Designing an antibody Fv against ribosomal protein uL24

The target is bacterial large ribosomal subunit protein uL24: MALHVKKGDTVQIIAGDHKGQSGKVLHVYPDKNMVVVQGQNLVKKHVRPSRRNPQGGRISIEQPIHISKVLPVSPKSSKGTRVRYSQGPDGSKKRVTVDGAEIGTVKKAK

The starting Fv, numbered sequentially along each chain, is: VH: QVQLVQSGAEVKKPGASVKVSCKASGYTFTTYKIHWVRQAPGQGLEYMGWINPRNGITNYAQKFQGRVTMTRDTSISTVYMEVRRLRSDDTAVYYCATQRGLIFVWGQGTLVTVSS VL: DIVMTQSPSSLSASVGDRVTITCRASQNLNFVLHWYQHEPGKAPKLLIYAAKYLGGGVTSRFSGSGSGTDFTLTISTLQPEDFATYYCLQYDGLEMTFGGGTKVDIK

The two are predicted to dock like this:
Amino acid sequence: MALHVKKGDTVQIIAGDHKGQSGKVLHVYPDKNMVVVQGQNLVKKHVRPSRRNPQGGRISIEQPIHISKVLPVSPKSSKGTRVRYSQGPDGSKKRVTVDGAEIGTVKKAK
Amino acid sequence: QVQLVQSGAEVKKPGASVKVSCKASGYTFTTYKIHWVRQAPGQGLEYMGWINPRNGITNYAQKFQGRVTMTRDTSISTVYMEVRRLRSDDTAVYYCATQRGLIFVWGQGTLVTVSS
Amino acid sequence: DIVMTQSPSSLSASVGDRVTITCRASQNLNFVLHWYQHEPGKAPKLLIYAAKYLGGGVTSRFSGSGSGTDFTLTISTLQPEDFATYYCLQYDGLEMTFGGGTKVDIK
């Protein structure tokens, strides 16, 4: 299943109360159609002191967002834009925004 | 067009506090975070943190935890950034910025001078 | 934790020179690296966004290249107004991270 976002993309929120904000995709949950976007949908949680976090306390954690609410940002427009796939001349599969910007490679050529 | 206008320069003594304002226009104020960045004389740009104007949630860079407070007043589309217990090394130009897509729109800067 | 290392920290150049500034990130940024020009007392001015796209109103003597972790800003023919400090910047949705800056001085 080919989702329109992948880990590491910069995406823009296109719906809801936070429309317009952007951030990096930290994780994709393909089975649930959810993504975690850095700095977005933050909630505070109390975390007990531990070896990894000796101070504990209240920390901010990104909650998942439904993938339909985000689009990859086009470098041409600086906005969330739909993407398509195209074959590069070297056989690679590339992600291209509908306004023509290449934003990554899905498969590398061999 | 998106614009951020900051309050004027301040001169403070060590131990005092300063509160810099940043008024936004040209967009829906609650849509984007307002970030704060400073530059001390002869130094690089230093990130301070952000406030989400919609809900007042803040994120402060570790260096500024405990000394910086950011607030907002949505009725006048304004955020405030306060630095307490000022030291001479807090002398800097303070900027607010808001993101549009991949790029930022910056305020004009506010010089805060901390001297005896 | 993203660390951005800018090189050189300063340089001296003459009007008409070609200047190249580099920025190396500790993590893959893909294309999301921006270049700003900054003069003390003024707001930072966007030059290049998303590694290679000119900011609005920016002269084409500025260009950017690179992706992933290694990025380059080039000034093809240095002009008197280009003597300033240049910063690479990234924003990941949480915090901005700046390179240490490159001061371009008149030789």

All structures and effects on binding described here are a model's predictions, not measured results.

Could you tell me whether heavy-chain I103→L improves affinity for the target?

Result: No, predicted affinity is steady, and the starting design remains the current lead. Both isomers only graze target S78 from CDR-H3, so moving the side chain's branch point probably matters little.

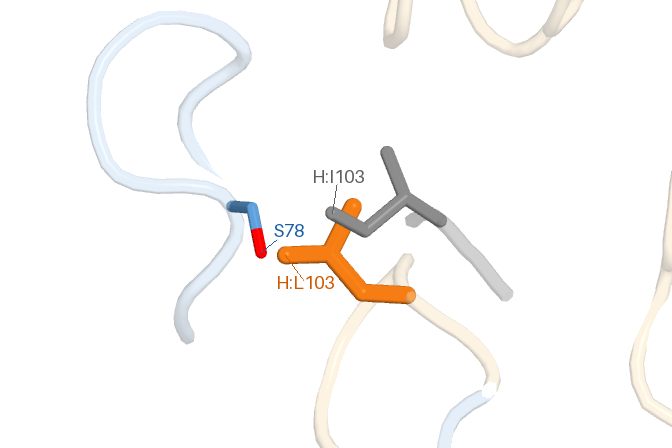
Heavy-chain I103→L is shown near target S78, with the old side chain gray, the new one orange and target residues blue. In every panel, a dashed line is a polar contact in that particular model; a bond that most other predictions lack is treated as absent in the text.

Do heavy-chain T58→Y, light-chain V32→P and light-chain G93→D make the association less stable?

Result: Yes, the modelled association is far less stable, and the changes are dropped. The original residues make only slight contacts: heavy-chain T58 with target K44, light-chain V32 with target T10, and light-chain G93 with target S22, G23 and Q38 to Q40. The variant cannot be placed reliably. Proline may distort CDR-L1, or aspartate may be costly to bury, but no change can be singled out.

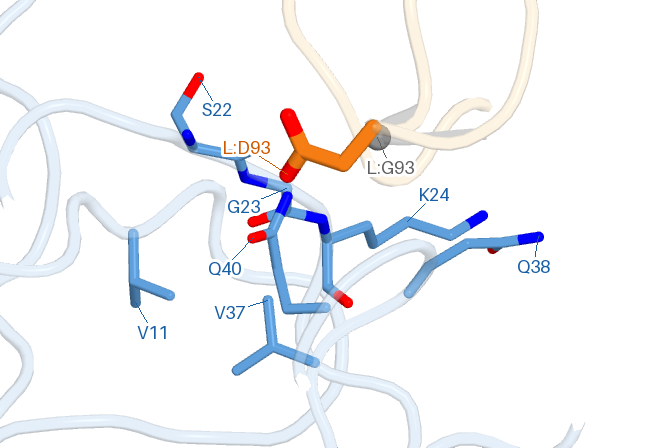
Light-chain G93→D is laid onto the earlier design's pose, beside target V11, S22, G23, K24, V37, Q38 and Q40.

What's the verdict on heavy-chain W50→A?

Result: Neutral. Predicted binding is about the same, so tryptophan stays. Alanine loses the CDR-H2 ring's packing against target L42, while light-chain G93 gains a backbone hydrogen bond to target Q40, which may compensate.

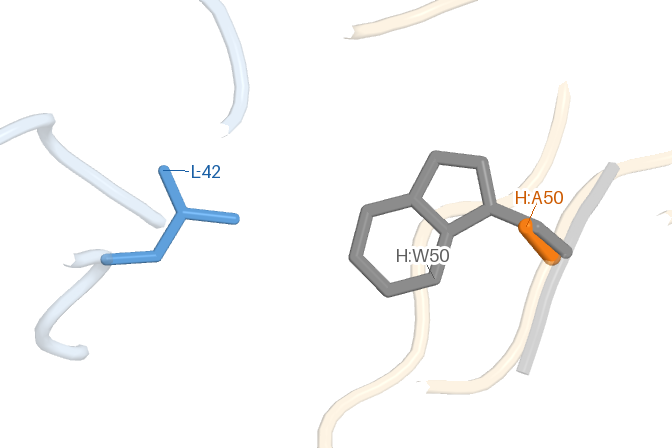
Heavy-chain W50→A is shown beside target L42.

Would swapping the current lead for the heavy-chain L102→F variant improve binding?

Result: No, it is predicted to be a lateral move and is not kept. In CDR-H3, leucine rests against target V73 and S78. Phenylalanine covers target T10, V73 and P75, and both its backbone and that of heavy-chain R100 hydrogen-bond to target S78. However, heavy-chain Q99 loses its bond to target S22, perhaps offsetting those gains.

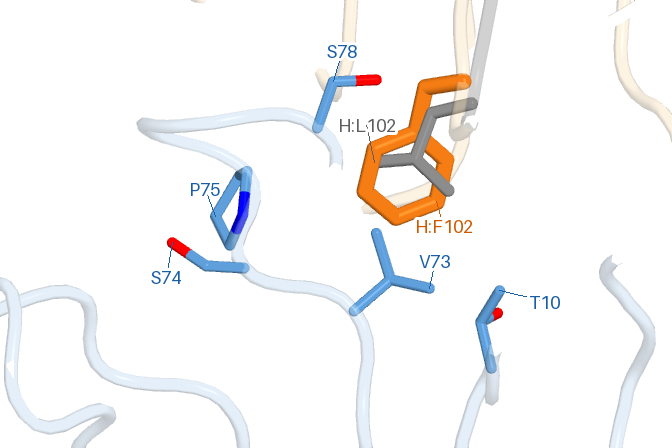
Heavy-chain L102→F is shown with target T10, V73, S74, P75 and S78.

How would you expect heavy-chain G101→V to affect complex formation?

Result: Complex formation is predicted to be favoured, and this design becomes the current lead. Glycine offers a backbone hydrogen bond to target S22, whereas valine packs against target Q12, V73 and S78. Its branched, nonpolar side chain plausibly fills space that glycine leaves empty in CDR-H3. The gain comes even though light-chain D92 loses its backbone bond with target K24.

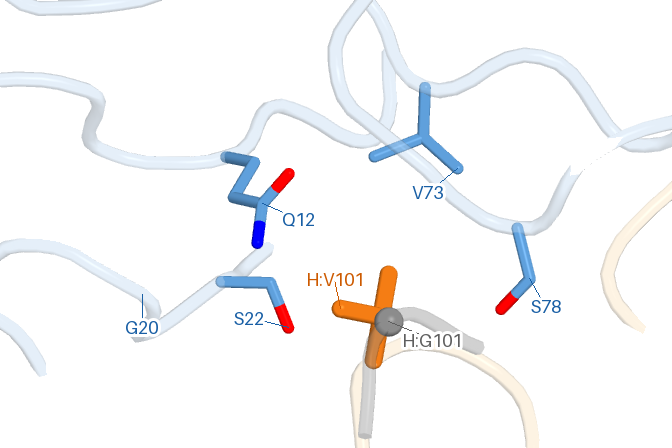
Heavy-chain G101→V is shown among target Q12, G20, S22, V73 and S78.

Could you tell me whether heavy-chain I103→D, with light-chain Y53→R and D92→S, improves affinity?

Result: No, computed affinity holds level, and none is kept. Heavy-chain D103 loses the slight touch on target S78, and light-chain R53 keeps target K76 but gives up P75. Light-chain S92 packs against target K24, bonds to its backbone and hydrogen-bonds to target Q38. Elsewhere, heavy-chain V101 gains a bond to target S22, while heavy-chain L102 and light-chain Y49 lose theirs to target S78 and K76. Gains and losses may cancel.

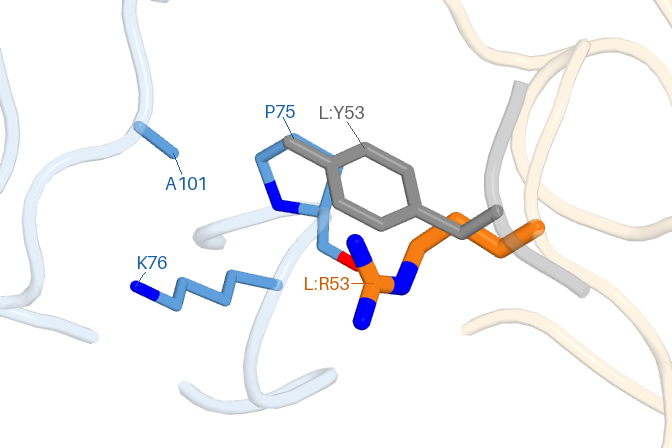
Light-chain Y53→R is shown with target P75, K76 and A101.

Does heavy-chain N59→E, with light-chain A50→Q and L94→A, destabilize the association?

Result: Yes, predicted stability falls sharply, and the current lead stands. Beforehand, light-chain A50 sits against target P75, light-chain L94 meets target Q38, and heavy-chain N59 has no lasting contact. Glutamine may crowd the proline and alanine may forfeit packing, but without a dependable structure these remain guesses.

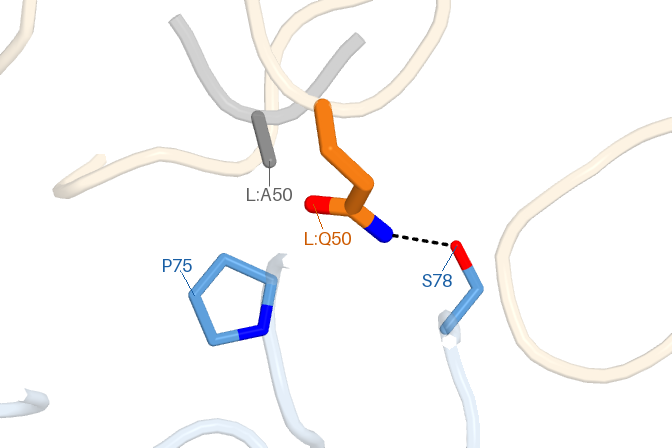
Light-chain A50→Q is shown near target P75 and S78.

What's the verdict on heavy-chain K33→R?

Result: Neutral, with predicted binding essentially unchanged, so lysine stays in CDR-H1. Arginine keeps the hydrogen bond to the backbone of target G39 and adds others to target Q21 and Q40. Light-chain D92 regains its bond with target K24, though heavy-chain I57 leaves target L42. New hydrogen bonds often just replace bonds to water, which may limit their value here.

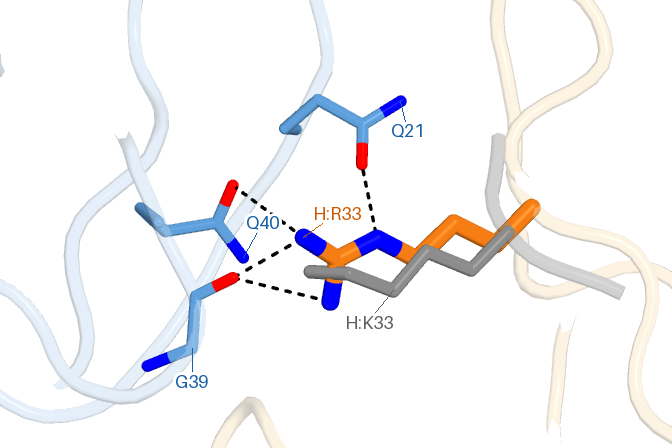
Heavy-chain K33→R is shown with target Q21, G39 and Q40.

Would a design with heavy-chain T31→S and light-chain D92→N and E95→T improve on the current lead?

Result: No, it is a sideways step in predicted binding and is set aside. Heavy-chain S31 loses threonine's packing on target G20 and backbone bond to target Q21, and heavy-chain I57 loses target L42. Light-chain N92 gains a backbone bond with target K24 and both packs against and hydrogen-bonds to target Q38, possibly balancing those losses. Light-chain position 95 has no consistent contact either way.

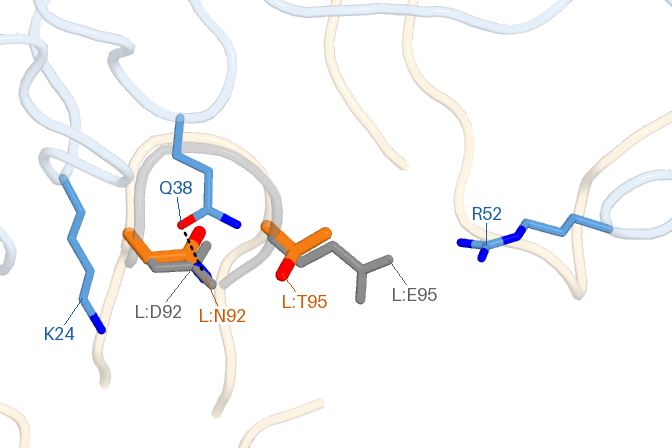
Light-chain D92→N and E95→T are shown with target K24, Q38 and R52.

How would you expect heavy-chain Y32→F to affect complex formation?

Result: It is predicted to leave complex formation unaffected, and tyrosine stays. Either CDR-H1 ring lies against target G20, suggesting that the hydroxyl contributes little.

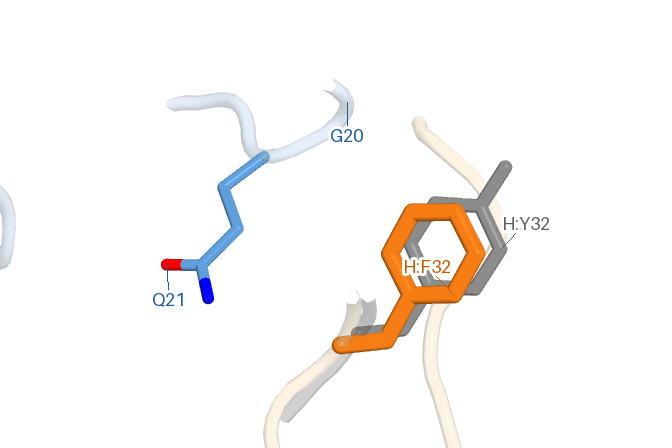
Heavy-chain Y32→F is shown beside target G20 and Q21.

Could you tell me whether light-chain F31→G, G93→L and L94→Q improve affinity?

Result: No, predicted affinity drops steeply, and all are discarded. In the current lead, light-chain F31 covers target P75 and I103, light-chain G93 skims target G23, Q38 and G39, and light-chain L94 meets target Q38. Removing a ring from a nonpolar patch could be costly, but the variant has no trustworthy placement and the cause is not isolated.

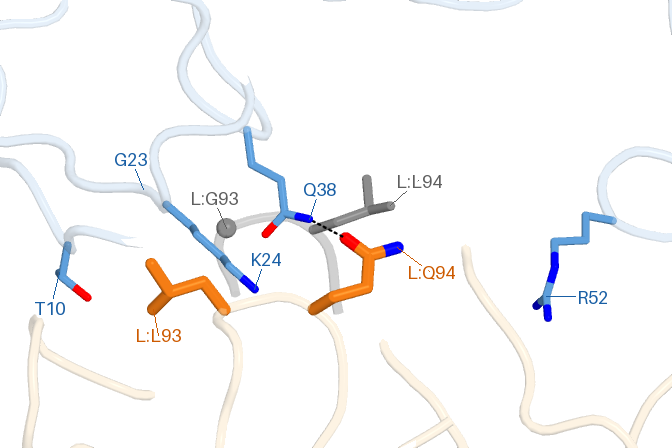
Light-chain G93→L and L94→Q are shown with target T10, G23, K24, Q38 and R52.

Does light-chain G93→Q make the association less stable?

Result: No, modelled stability is about the same, and glycine stays. Glutamine only brushes target K24 and Q38, while heavy-chain R54 gains packing against target H18. This CDR-L3 position evidently accepts a larger residue, so size alone seems unlikely to explain the setbacks involving aspartate or leucine here.

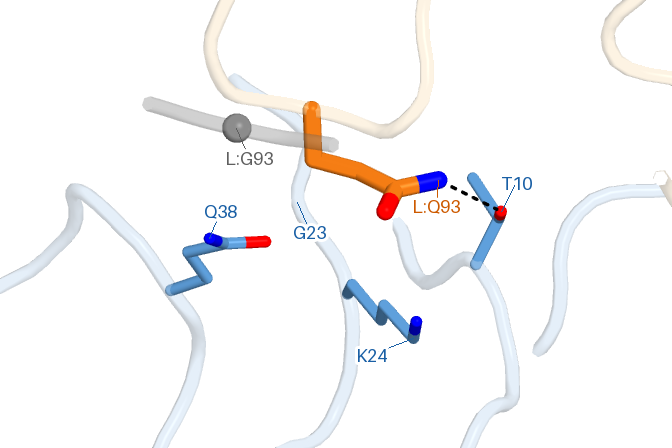
Light-chain G93→Q is shown near target T10, G23, K24 and Q38.

What's the verdict on light-chain D92→Q?

Result: Favourable. Predicted binding improves, making this the current lead. Aspartate hardly reaches target K24 and Q38, whereas glutamine packs along K24 and pairs with it backbone to backbone. Heavy-chain I103 also settles against target S78. The longer, neutral side chain may suit lysine's hydrocarbon stem. The backbone bond alone seems insufficient, since neutral designs with serine, asparagine or aspartate here also form it, albeit alongside other changes.

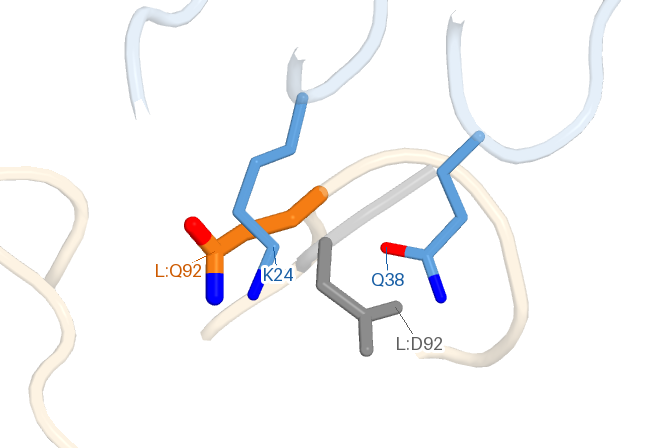
Light-chain D92→Q is shown beside target K24 and Q38.

Would swapping the current lead for the light-chain Y53→V variant improve binding?

Result: No, the prediction is a lateral change, so tyrosine remains. Its CDR-L2 ring lies against target P75 and K76, while valine merely grazes P75, and heavy-chain I103 loses its packing on target S78. The contacts do not explain why this costs so little.

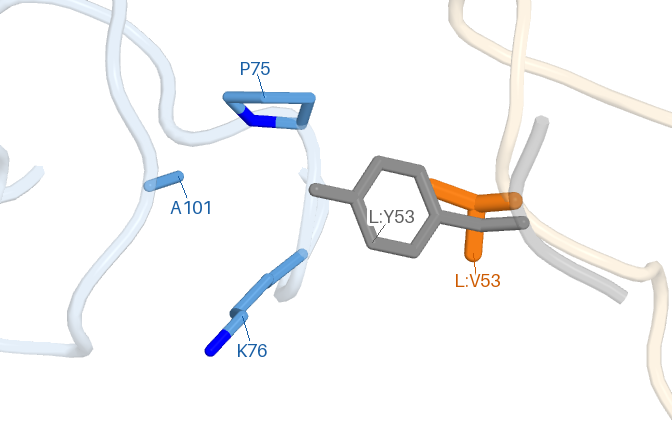
Light-chain Y53→V is shown with target P75, K76 and A101.

How would you expect heavy-chain P53→A and Q99→N, with light-chain V32→T, to affect complex formation?

Result: Complex formation is predicted to be favoured, and all three join the current lead. Heavy-chain position 53 has no steady contact, and light-chain position 32 only skims target T10, before and after. The shorter heavy-chain N99 loses glutamine's hydrogen bond to target S22, while heavy-chain V101 now packs against that serine and heavy-chain I103 eases off target S78. CDR-H3 may be settling differently, but no single change can take the credit.

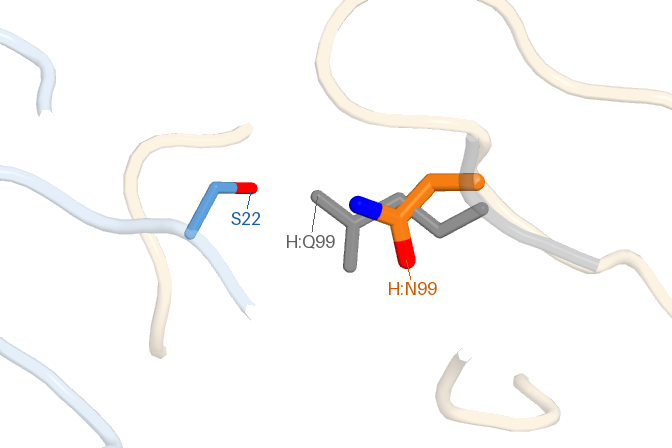
Heavy-chain Q99→N is shown beside target S22.

Could you tell me whether light-chain Y53→F improves affinity?

Result: No, expected affinity is steady, and tyrosine is kept. Both rings pack against target P75 and K76, so the hydroxyl appears dispensable.

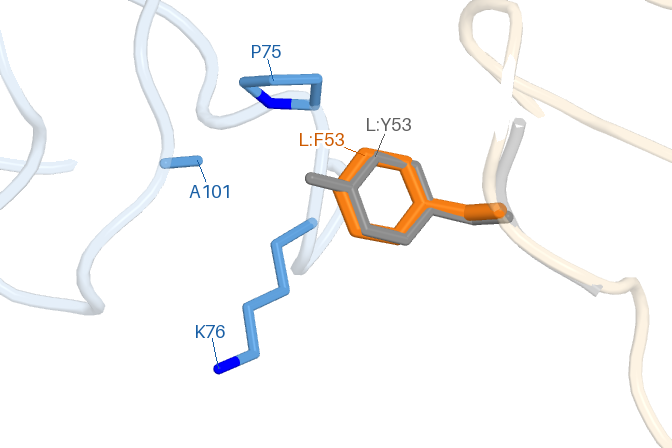
Light-chain Y53→F is shown with target P75, K76 and A101.

The best design overall carries heavy-chain P53→A, Q99→N and G101→V, plus light-chain V32→T and D92→Q. It is predicted to bind far better than the start, with a confidently modelled interface.

Its sequence is: VH: QVQLVQSGAEVKKPGASVKVSCKASGYTFTTYKIHWVRQAPGQGLEYMGWINARNGITNYAQKFQGRVTMTRDTSISTVYMEVRRLRSDDTAVYYCATNRVLIFVWGQGTLVTVSS VL: DIVMTQSPSSLSASVGDRVTITCRASQNLNFTLHWYQHEPGKAPKLLIYAAKYLGGGVTSRFSGSGSGTDFTLTISTLQPEDFATYYCLQYQGLEMTFGGGTKVDIK

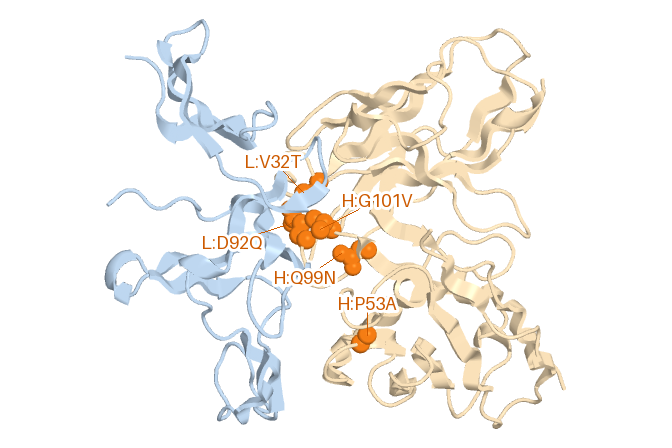
The whole final complex shows the target in pale blue and the binder in pale orange, with side chains that differ from the start as orange spheres.

What does this target want from a binder?

The predictions favour nonpolar CDR-H3 side chains against target V73 and S78: valine rather than glycine at heavy-chain 101, and leucine or phenylalanine at 102. They also favour glutamine at light-chain 92, alongside target K24. Heavy-chain A53 and N99 and light-chain T32 are supported only as a set.

Around these, light-chain F31 and A50 cover target P75, and light-chain L94 meets target Q38. Heavy-chain T31, K33 and R54 and light-chain Y49 hydrogen-bond to target Q21, G39, D17 and K76, respectively. Heavy-chain 50 and light-chain 53 touch the target yet tolerate smaller residues.

The predictions argue against the combinations that strip light-chain F31 or enlarge A50 while replacing L94, and against the one containing light-chain P32 and D93, although individual blame is unresolved. Extra hydrogen bonds alone bring no reliable predicted gain.